# Side-chain swaps in a minibinder against a HicB-like antitoxin

The binder covered an exposed strand edge and a neighbouring, largely acidic helix on a HicB-like antitoxin domain-containing protein from the Patescibacteria group. All structures and outcomes here were computed, with no measured affinity behind them.

Target sequence: MKIILLRAGGGVVTEVYNGDMAKNIQEKILKYNVVFQPESEGGYTVIVPTLRGCVTYGKTLDEAREMAIDAIGGFMECLKEDGEEIPTDEKSVVSVIGFRASNFAAV

Starting binder: MPRIKLEFDSVEEAEEGLQELFESGALKQFVKGPDESVIIEVRIRRKTPNGRIRRGGAALRFTASDLEDPESAIARARRVLAWQERRLELIEQ

The two are predicted to dock like this:
């Protein structure tokens, strides 16, 4: 694993490496709801509701899924480094509730 | 796939830093072939009222083709960072 420090603007580059996420031999599975928001210019913005500030993007839905896995992993590493509890969506229920648009307002 | 972690105090600072990074061509050293890409992880550090520091984490993937068009790359980054900023606003309450 190589670490290369770069400076960009007023920010600080903390780490550059070509490595995998930590091995996890525990049987517990952490689950997160993910929202794929299509963009008018193509691709999908990925939002993870329970991980505030965890956002990514993919040019296709498949890429967006890959990026979601990567972004969530990186975010959880940050939580761990900061000593914060890692939330999970294990008990959440997700549903889609529809309404007829003609029933509302000045349509 | 190389990953670069950047930390900023605001979305505005992040946009400026990423623009400099794209325009300088420095990211091209991490993407040598057409099938290679680099991941930029952008963290926005926010202080809560009780002094704790929270980070938002946005991840952006750039291929060699993406890096050839800095204006398009920064436009995509700004969109993602705008989502991140919106998500982080609730921390200040």
């Amino acid at each position: 694993m190589k670490i290369i420090l770069l400076r960009a603007g007023g920010g600080v580059v903390t780490e550059v490496y070509n490595g995998d996420m930590a091995k996890n031999i525990q049987e517990k599975i952490l689950k997160y709801n993910v929202v794929f928001q299509p963009e008018s210019e193509g691709g999908y913005t990925v939002i993870v509701p329970t991980l505030r500030g965890c956002v990514t993007y993919g040019k296709t839905l498949d890429e967006a899924r890959e990026m979601a896995i990567d972004a969530i992993g990186g975010f959880m590493e940050c939580l761990k480094e900061d000593g914060e509890e890692i939330p999970t969506d294990e008990k959440s229920v997700v549903s889609v509730i529809g309404f007829r648009a003609s029933n509302f307002a000045a349509v | 796939m190389p990953r670069i972690k950047l930390e900023f105090d605001s979305v505005e600072e992040a946009e400026e830093g990423l623009q400099e990074l794209f325009e300088s061509g420095a990211l091209k050293q991490f993407v040598k072939g057409p099938d290679e890409s680099v991941i930029i992880e952008v963290r926005i550090r926010r202080k809560t009222p009780n002094g704790r520091i929270r980070r938002g984490g946005a991840a952006l993937r750039f291929t060699a083709s993406d890096l050839e068009d800095p204006e398009s790359a920064i436009a995509r980054a700004r969109r993602v960072l705008a989502w991140q900023e919106r998500r982080l606003e609730l921390i200040e309450q």

The starting binder paired its third strand with target G53 and V55, laid its last helix across the target's sheet, and contacted the target's N-terminal stretch through its first strand. Every swap below was in the binder, and each variant was compared with the incumbent, the best design up to that point.

## G57→L

G57→L produced a large predicted gain and became the incumbent. Glycine, in the third strand, had offered only backbone hydrogen bonds to target G53 and V55. Leucine kept them and added packing against target A71, G74 and F75. It probably filled a hydrophobic hollow left by the small side chains on that helix face.

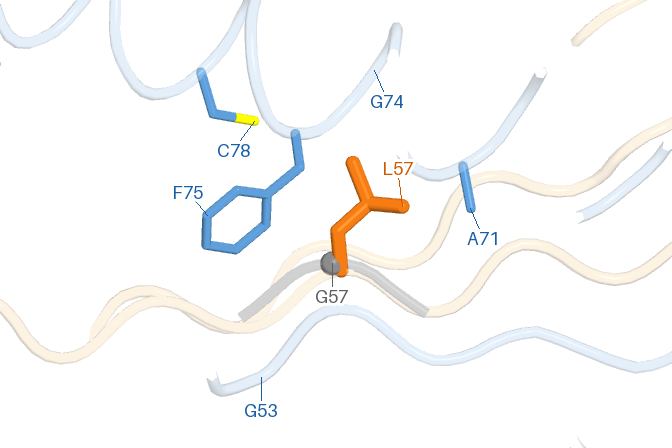
G57→L near target A71, G74 and F75, with the old residue in gray, the new in orange and the target in blue. The close-ups each come from a single predicted structure, whose polar contacts are dashed; the discussion ignores those that don't recur across predictions.

## R3→H

With R3→H, the modelled interface held level, and the incumbent stayed. In the first strand, histidine replaced arginine's salt bridge to target D70 with a hydrogen bond and kept the backbone pairing with target Y17. A neutral polar partner apparently sufficed.

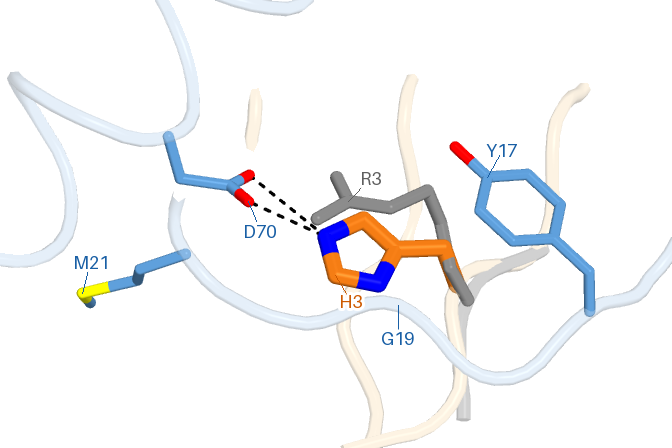
R3→H with target Y17, G19, M21 and D70.

## K5→P, W83→V and R87→E

K5→P, W83→V and R87→E together improved the modelled interface, and all were carried forward. The pose shifted. Proline, which lacks a backbone NH, gave up lysine's strand pairing and salt bridges, and nearby contacts with target V16 disappeared.

In the last helix, valine retained tryptophan's packing on target T45 and V55 but lost target Q37, E39 and I47. Position 87 went from a like charge beside target R52 to a salt bridge with it. Relieving that repulsion may have helped, but no swap was tested alone.

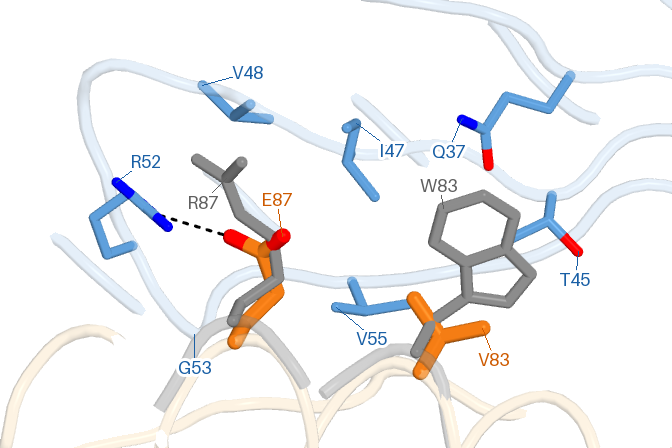
W83→V and R87→E near target T45, I47, R52 and V55.

## A58→L and L88→R

A large predicted loss followed A58→L with L88→R, so both were dropped. Leucine in the third strand packed more fully on target V55, while helix position 88 only grazed target G53 before and after. Binder V80 lost target T56, and the E87 salt bridge broke. Crowding between the binder's strand and helix was one possible cause.

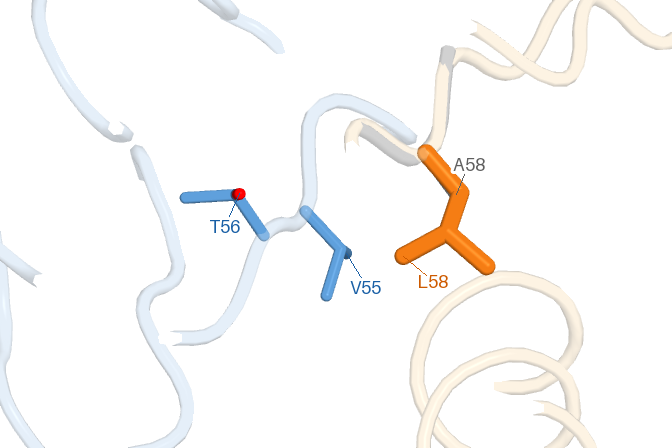
A58→L beside target V55 and T56.

## E41→H and Q84→M

E41→H with Q84→M made the design more likely to bind, by the model, and it became the incumbent. In the second strand, histidine replaced a repulsive acid near target D70 with a hydrogen bond. In the last helix, methionine extended glutamine's packing on target V55 to include target G53, a nonpolar patch suited to it. Either swap could have contributed, and the gain came despite losing E87's salt bridge.

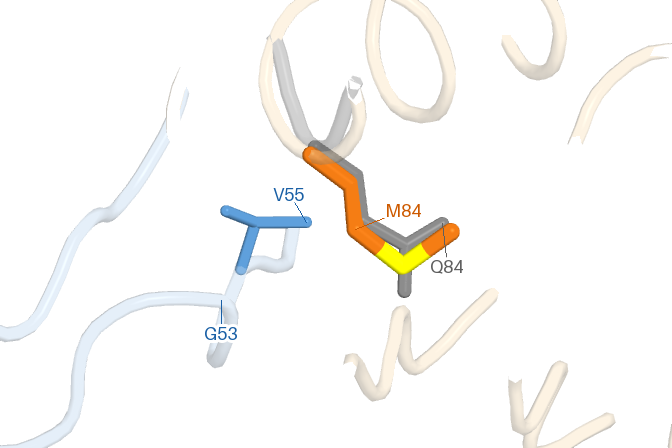
Q84→M against target G53 and V55.

## F22→L and K32→P

F22→L and K32→P left the prediction essentially unchanged and were not kept. Neither position, one in the first helix and one in a loop, contacted the target consistently before or after.

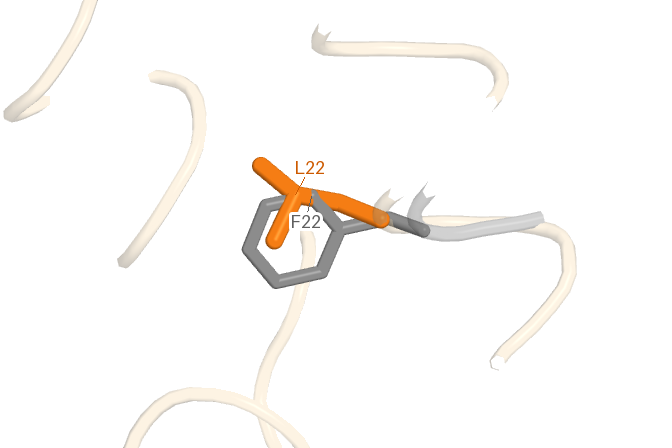
F22→L, with no target residue near enough to draw.

## R3→Y, A59→Y and L90→F

The modelled interface deteriorated with R3→Y, A59→Y and L90→F, and the incumbent stood. Y3 lost the salt bridge to target D70, while F90 added packing on target R52. Y59 kept its third-strand backbone bonds and reached target D70, but binder I39 and H41 lost that residue, and L57 lost target A71. The ring at 59 may have displaced its neighbours, though the swaps could not be separated.

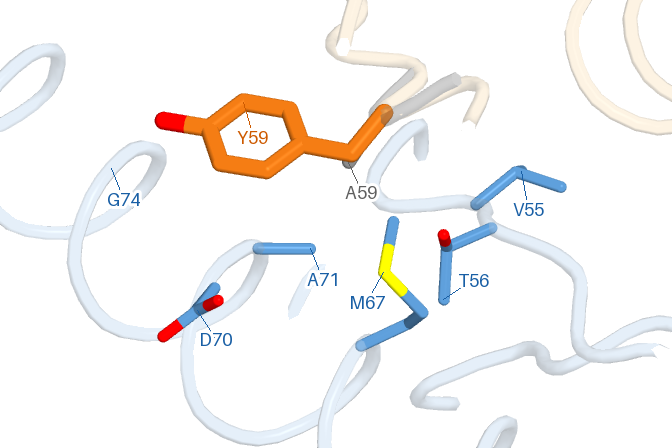
A59→Y near target V55, M67, D70 and A71.

## A75→R

A75→R brought no appreciable predicted change and was set aside. This position in the last helix made no lasting target contact with either side chain, although E87's bridge to target R52 returned.

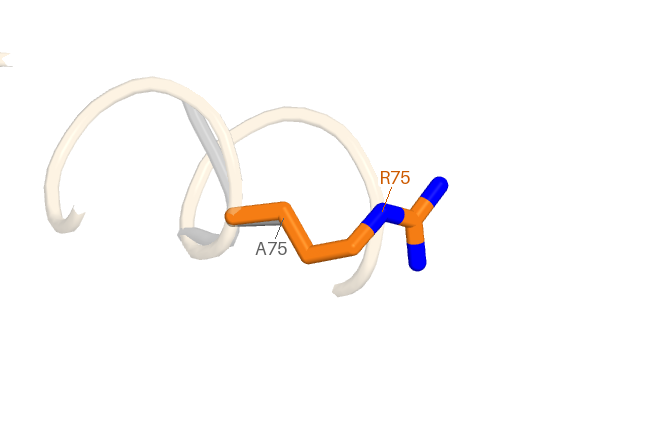
A75→R, with no target residue within drawing range.

## E71→P and I91→L

By the model, E71→P with I91→L was about as likely to bind as the incumbent, which remained. Both sat in the last helix. Position 71 stayed off the interface, and leucine packed on target R52 as isoleucine had.

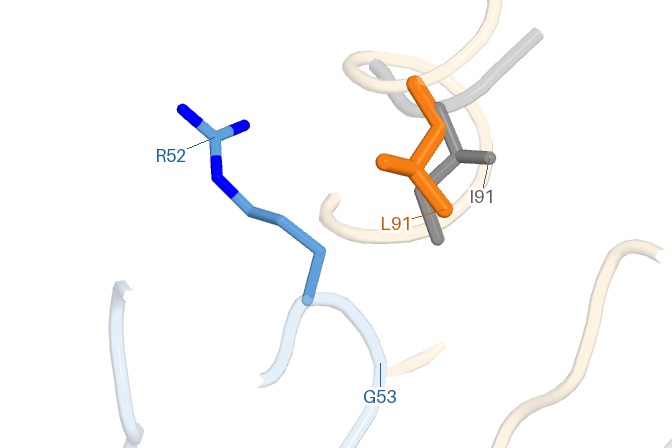
I91→L near target R52 and G53.

## E7→R and D9→E

E7→R and D9→E were neutral in the prediction, and neither was retained. Arginine gave a previously unengaged first-strand position a salt bridge to target E81, while loop position 9 remained out of contact. Exposed ion pairs often add little because water competes for both charges.

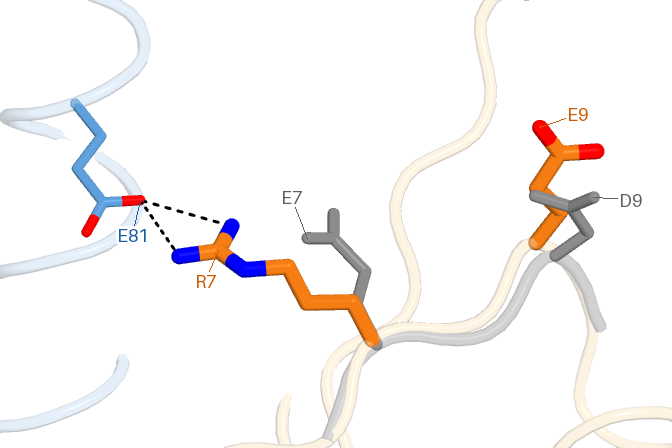
E7→R and D9→E, with target E81.

## A64→K and I91→L

Pairing A64→K with I91→L made no real difference to the modelled interface, so the incumbent stayed. Position 64, in the third helix, engaged the target with neither residue, and L91 preserved the packing on target R52.

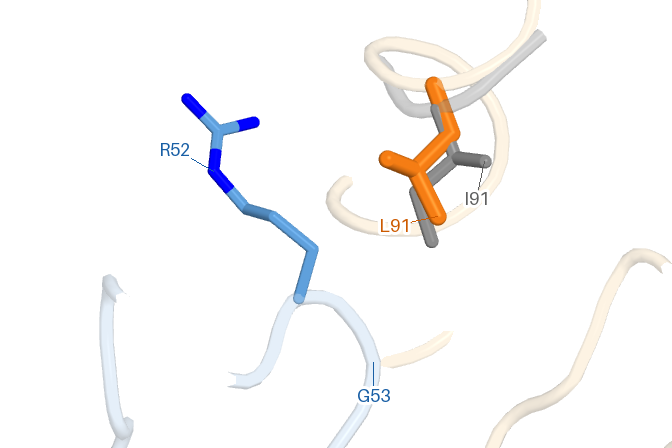
I91→L beside target R52 and G53.

## I39→V and R76→W

I39→V and R76→W yielded a predicted tie and were discarded. The shorter valine in the second strand kept target M67 but lost target D70. Tryptophan in the last helix maintained packing on target Y57 and removed a like charge near target K59. Small opposing effects may have cancelled.

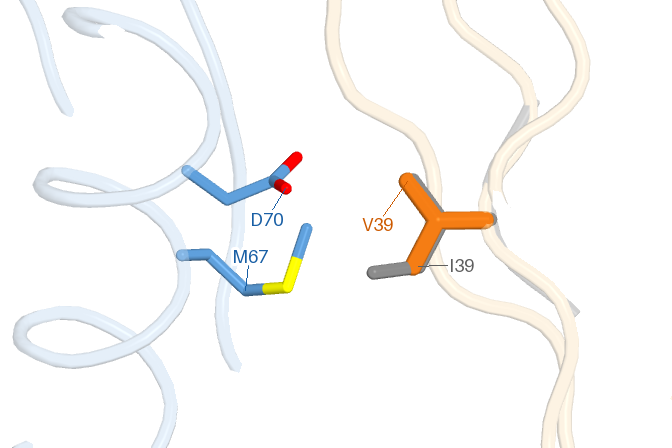
I39→V with target M67 and D70.

## I91→L

Alone, I91→L gave neither a predicted gain nor a loss, and isoleucine stayed. Both isomers packed on target R52, suggesting that branching mattered little at this helix end.

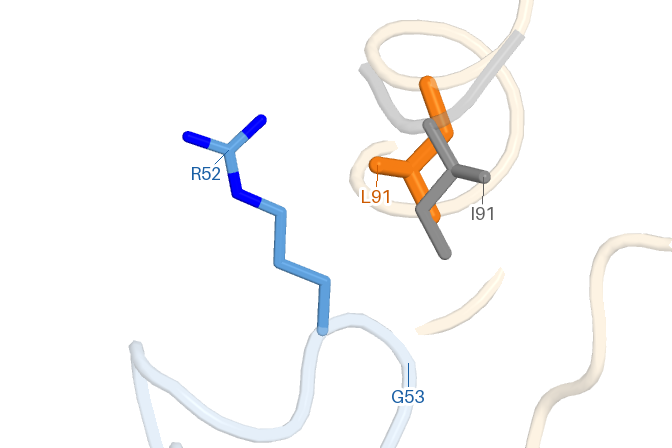
I91→L next to target R52 and G53.

## I53→A and G56→L

After I53→A and G56→L, both in the third strand, the modelled interface was comparable and the incumbent remained. A53 newly brushed target E84, and L56 packed on target G53, which glycine had only skimmed. Binder R55 gained a bridge to target E81 but lost packing on target F75 and D82, and binder R45 lost its bridge to target D82. The changes looked like an even trade.

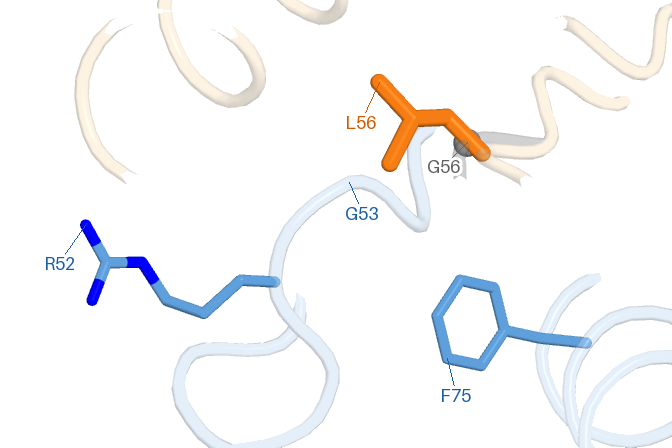
G56→L near target R52, G53 and F75.

## R3→K

R3→K left the predicted binding about where it was and was not adopted. Lysine supplied the same positive charge, reproducing arginine's packing and salt bridge with target D70.

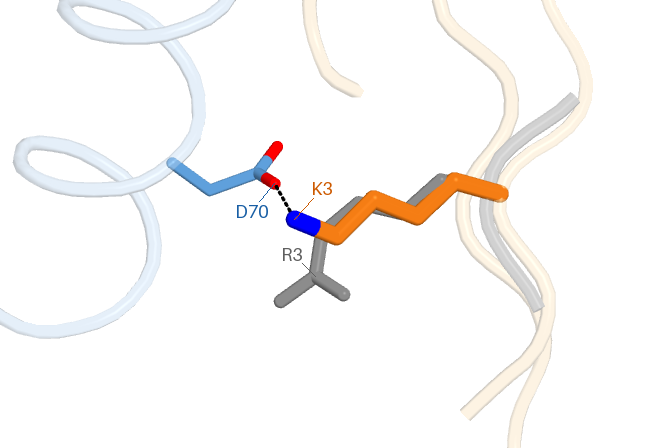
R3→K beside target D70.

## R76→L

The modelled interface stayed level with R76→L, so arginine was retained. Leucine kept the packing on target Y57 and removed the like charge near target K59, while binder V80 lost target Y57. That repulsion had apparently cost little.

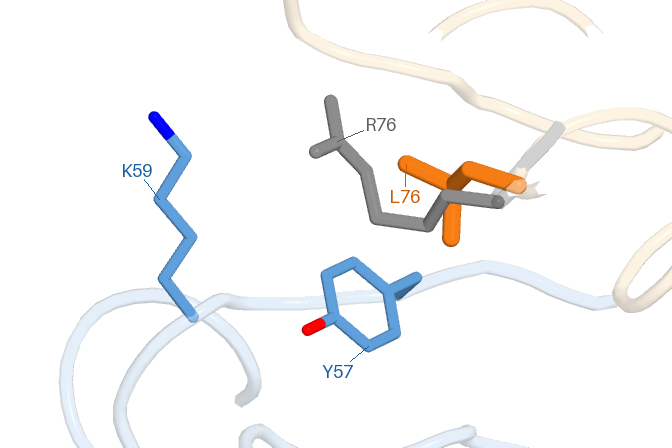
R76→L with target Y57 and K59.

## L57→Y

L57→Y made the design less likely to bind, by the model, and was rejected. Tyrosine kept leucine's contacts and also reached target C78, but binder I39 lost target D70 and binder R55 lost packing on target D82. The larger, more polar side chain probably fitted the hollow less well.

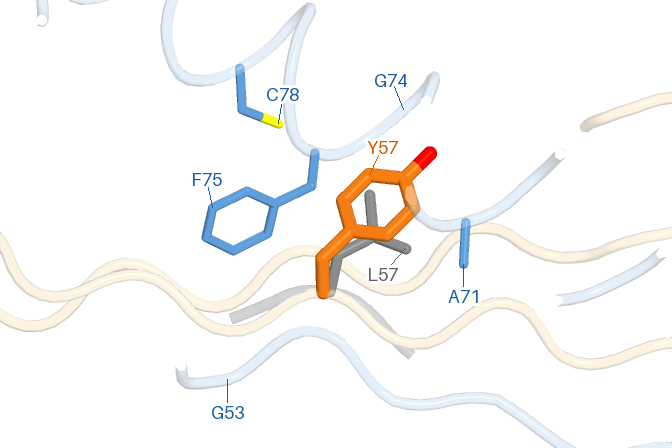
L57→Y near target A71, G74, F75 and C78, with the old binder laid onto the new pose.

## A64→K, R76→L and I91→L

Combining A64→K, R76→L and I91→L gave no clear predicted change, and the incumbent held. K64 remained off the interface, L76 packed on target Y57, and L91 on target R52. Binder R61 switched its bridge from target E63 to E66, and E87 regained target R52. Swaps that had been neutral earlier did not add up to a gain.

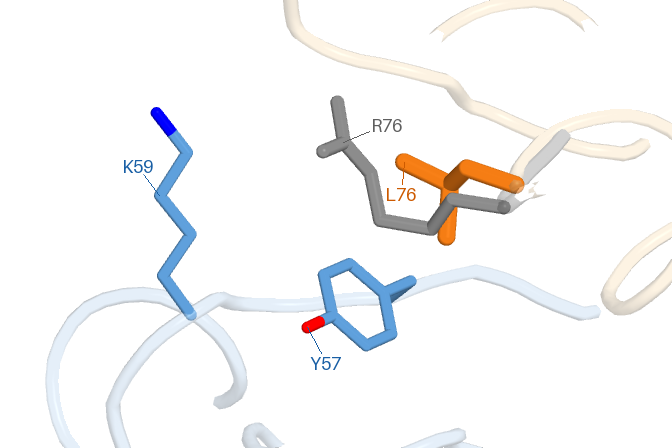
R76→L near target Y57 and K59.

## What this target wants from a binder

The best design carried K5→P, E41→H, G57→L, W83→V, Q84→M and R87→E. It showed a large predicted gain over the start, with a confidently modelled interface.

Final binder: MPRIPLEFDSVEEAEEGLQELFESGALKQFVKGPDESVIIHVRIRRKTPNGRIRRGLAALRFTASDLEDPESAIARARRVLAVMERELELIEQ

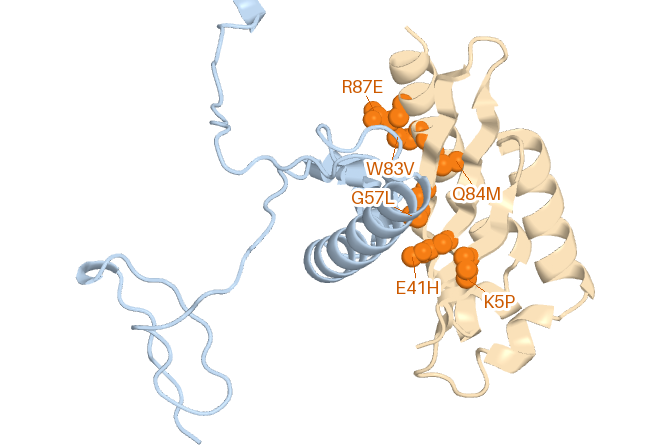
The final complex, with the target pale blue, the binder pale orange and the changed side chains as orange spheres.

The predictions favored backbone pairing from binder positions 57 and 59 to the target's G53–T56 edge, with a medium aliphatic side chain at 57 against target A71, G74 and F75. Leucine there beat both glycine and tyrosine. Binder V80, V83 and M84 supplied nonpolar cover around target V55.

Along the acidic helix, the favored design offered a hydrogen-bonding H41 to target D70, and arginines at 43, 45, 55 and 61 to target E81, D82, E84 and E63. Binder position 3 tolerated arginine, lysine or histidine, while 76 and 91 accepted other side chains that preserved their packing.

The predictions argued against tyrosine at 57 and, less certainly because other swaps came along, against bulk at 58 or 59, arginine at 88 and an acid at 41. Extra contacts were no guarantee of a predicted gain, especially when neighbouring residues lost theirs.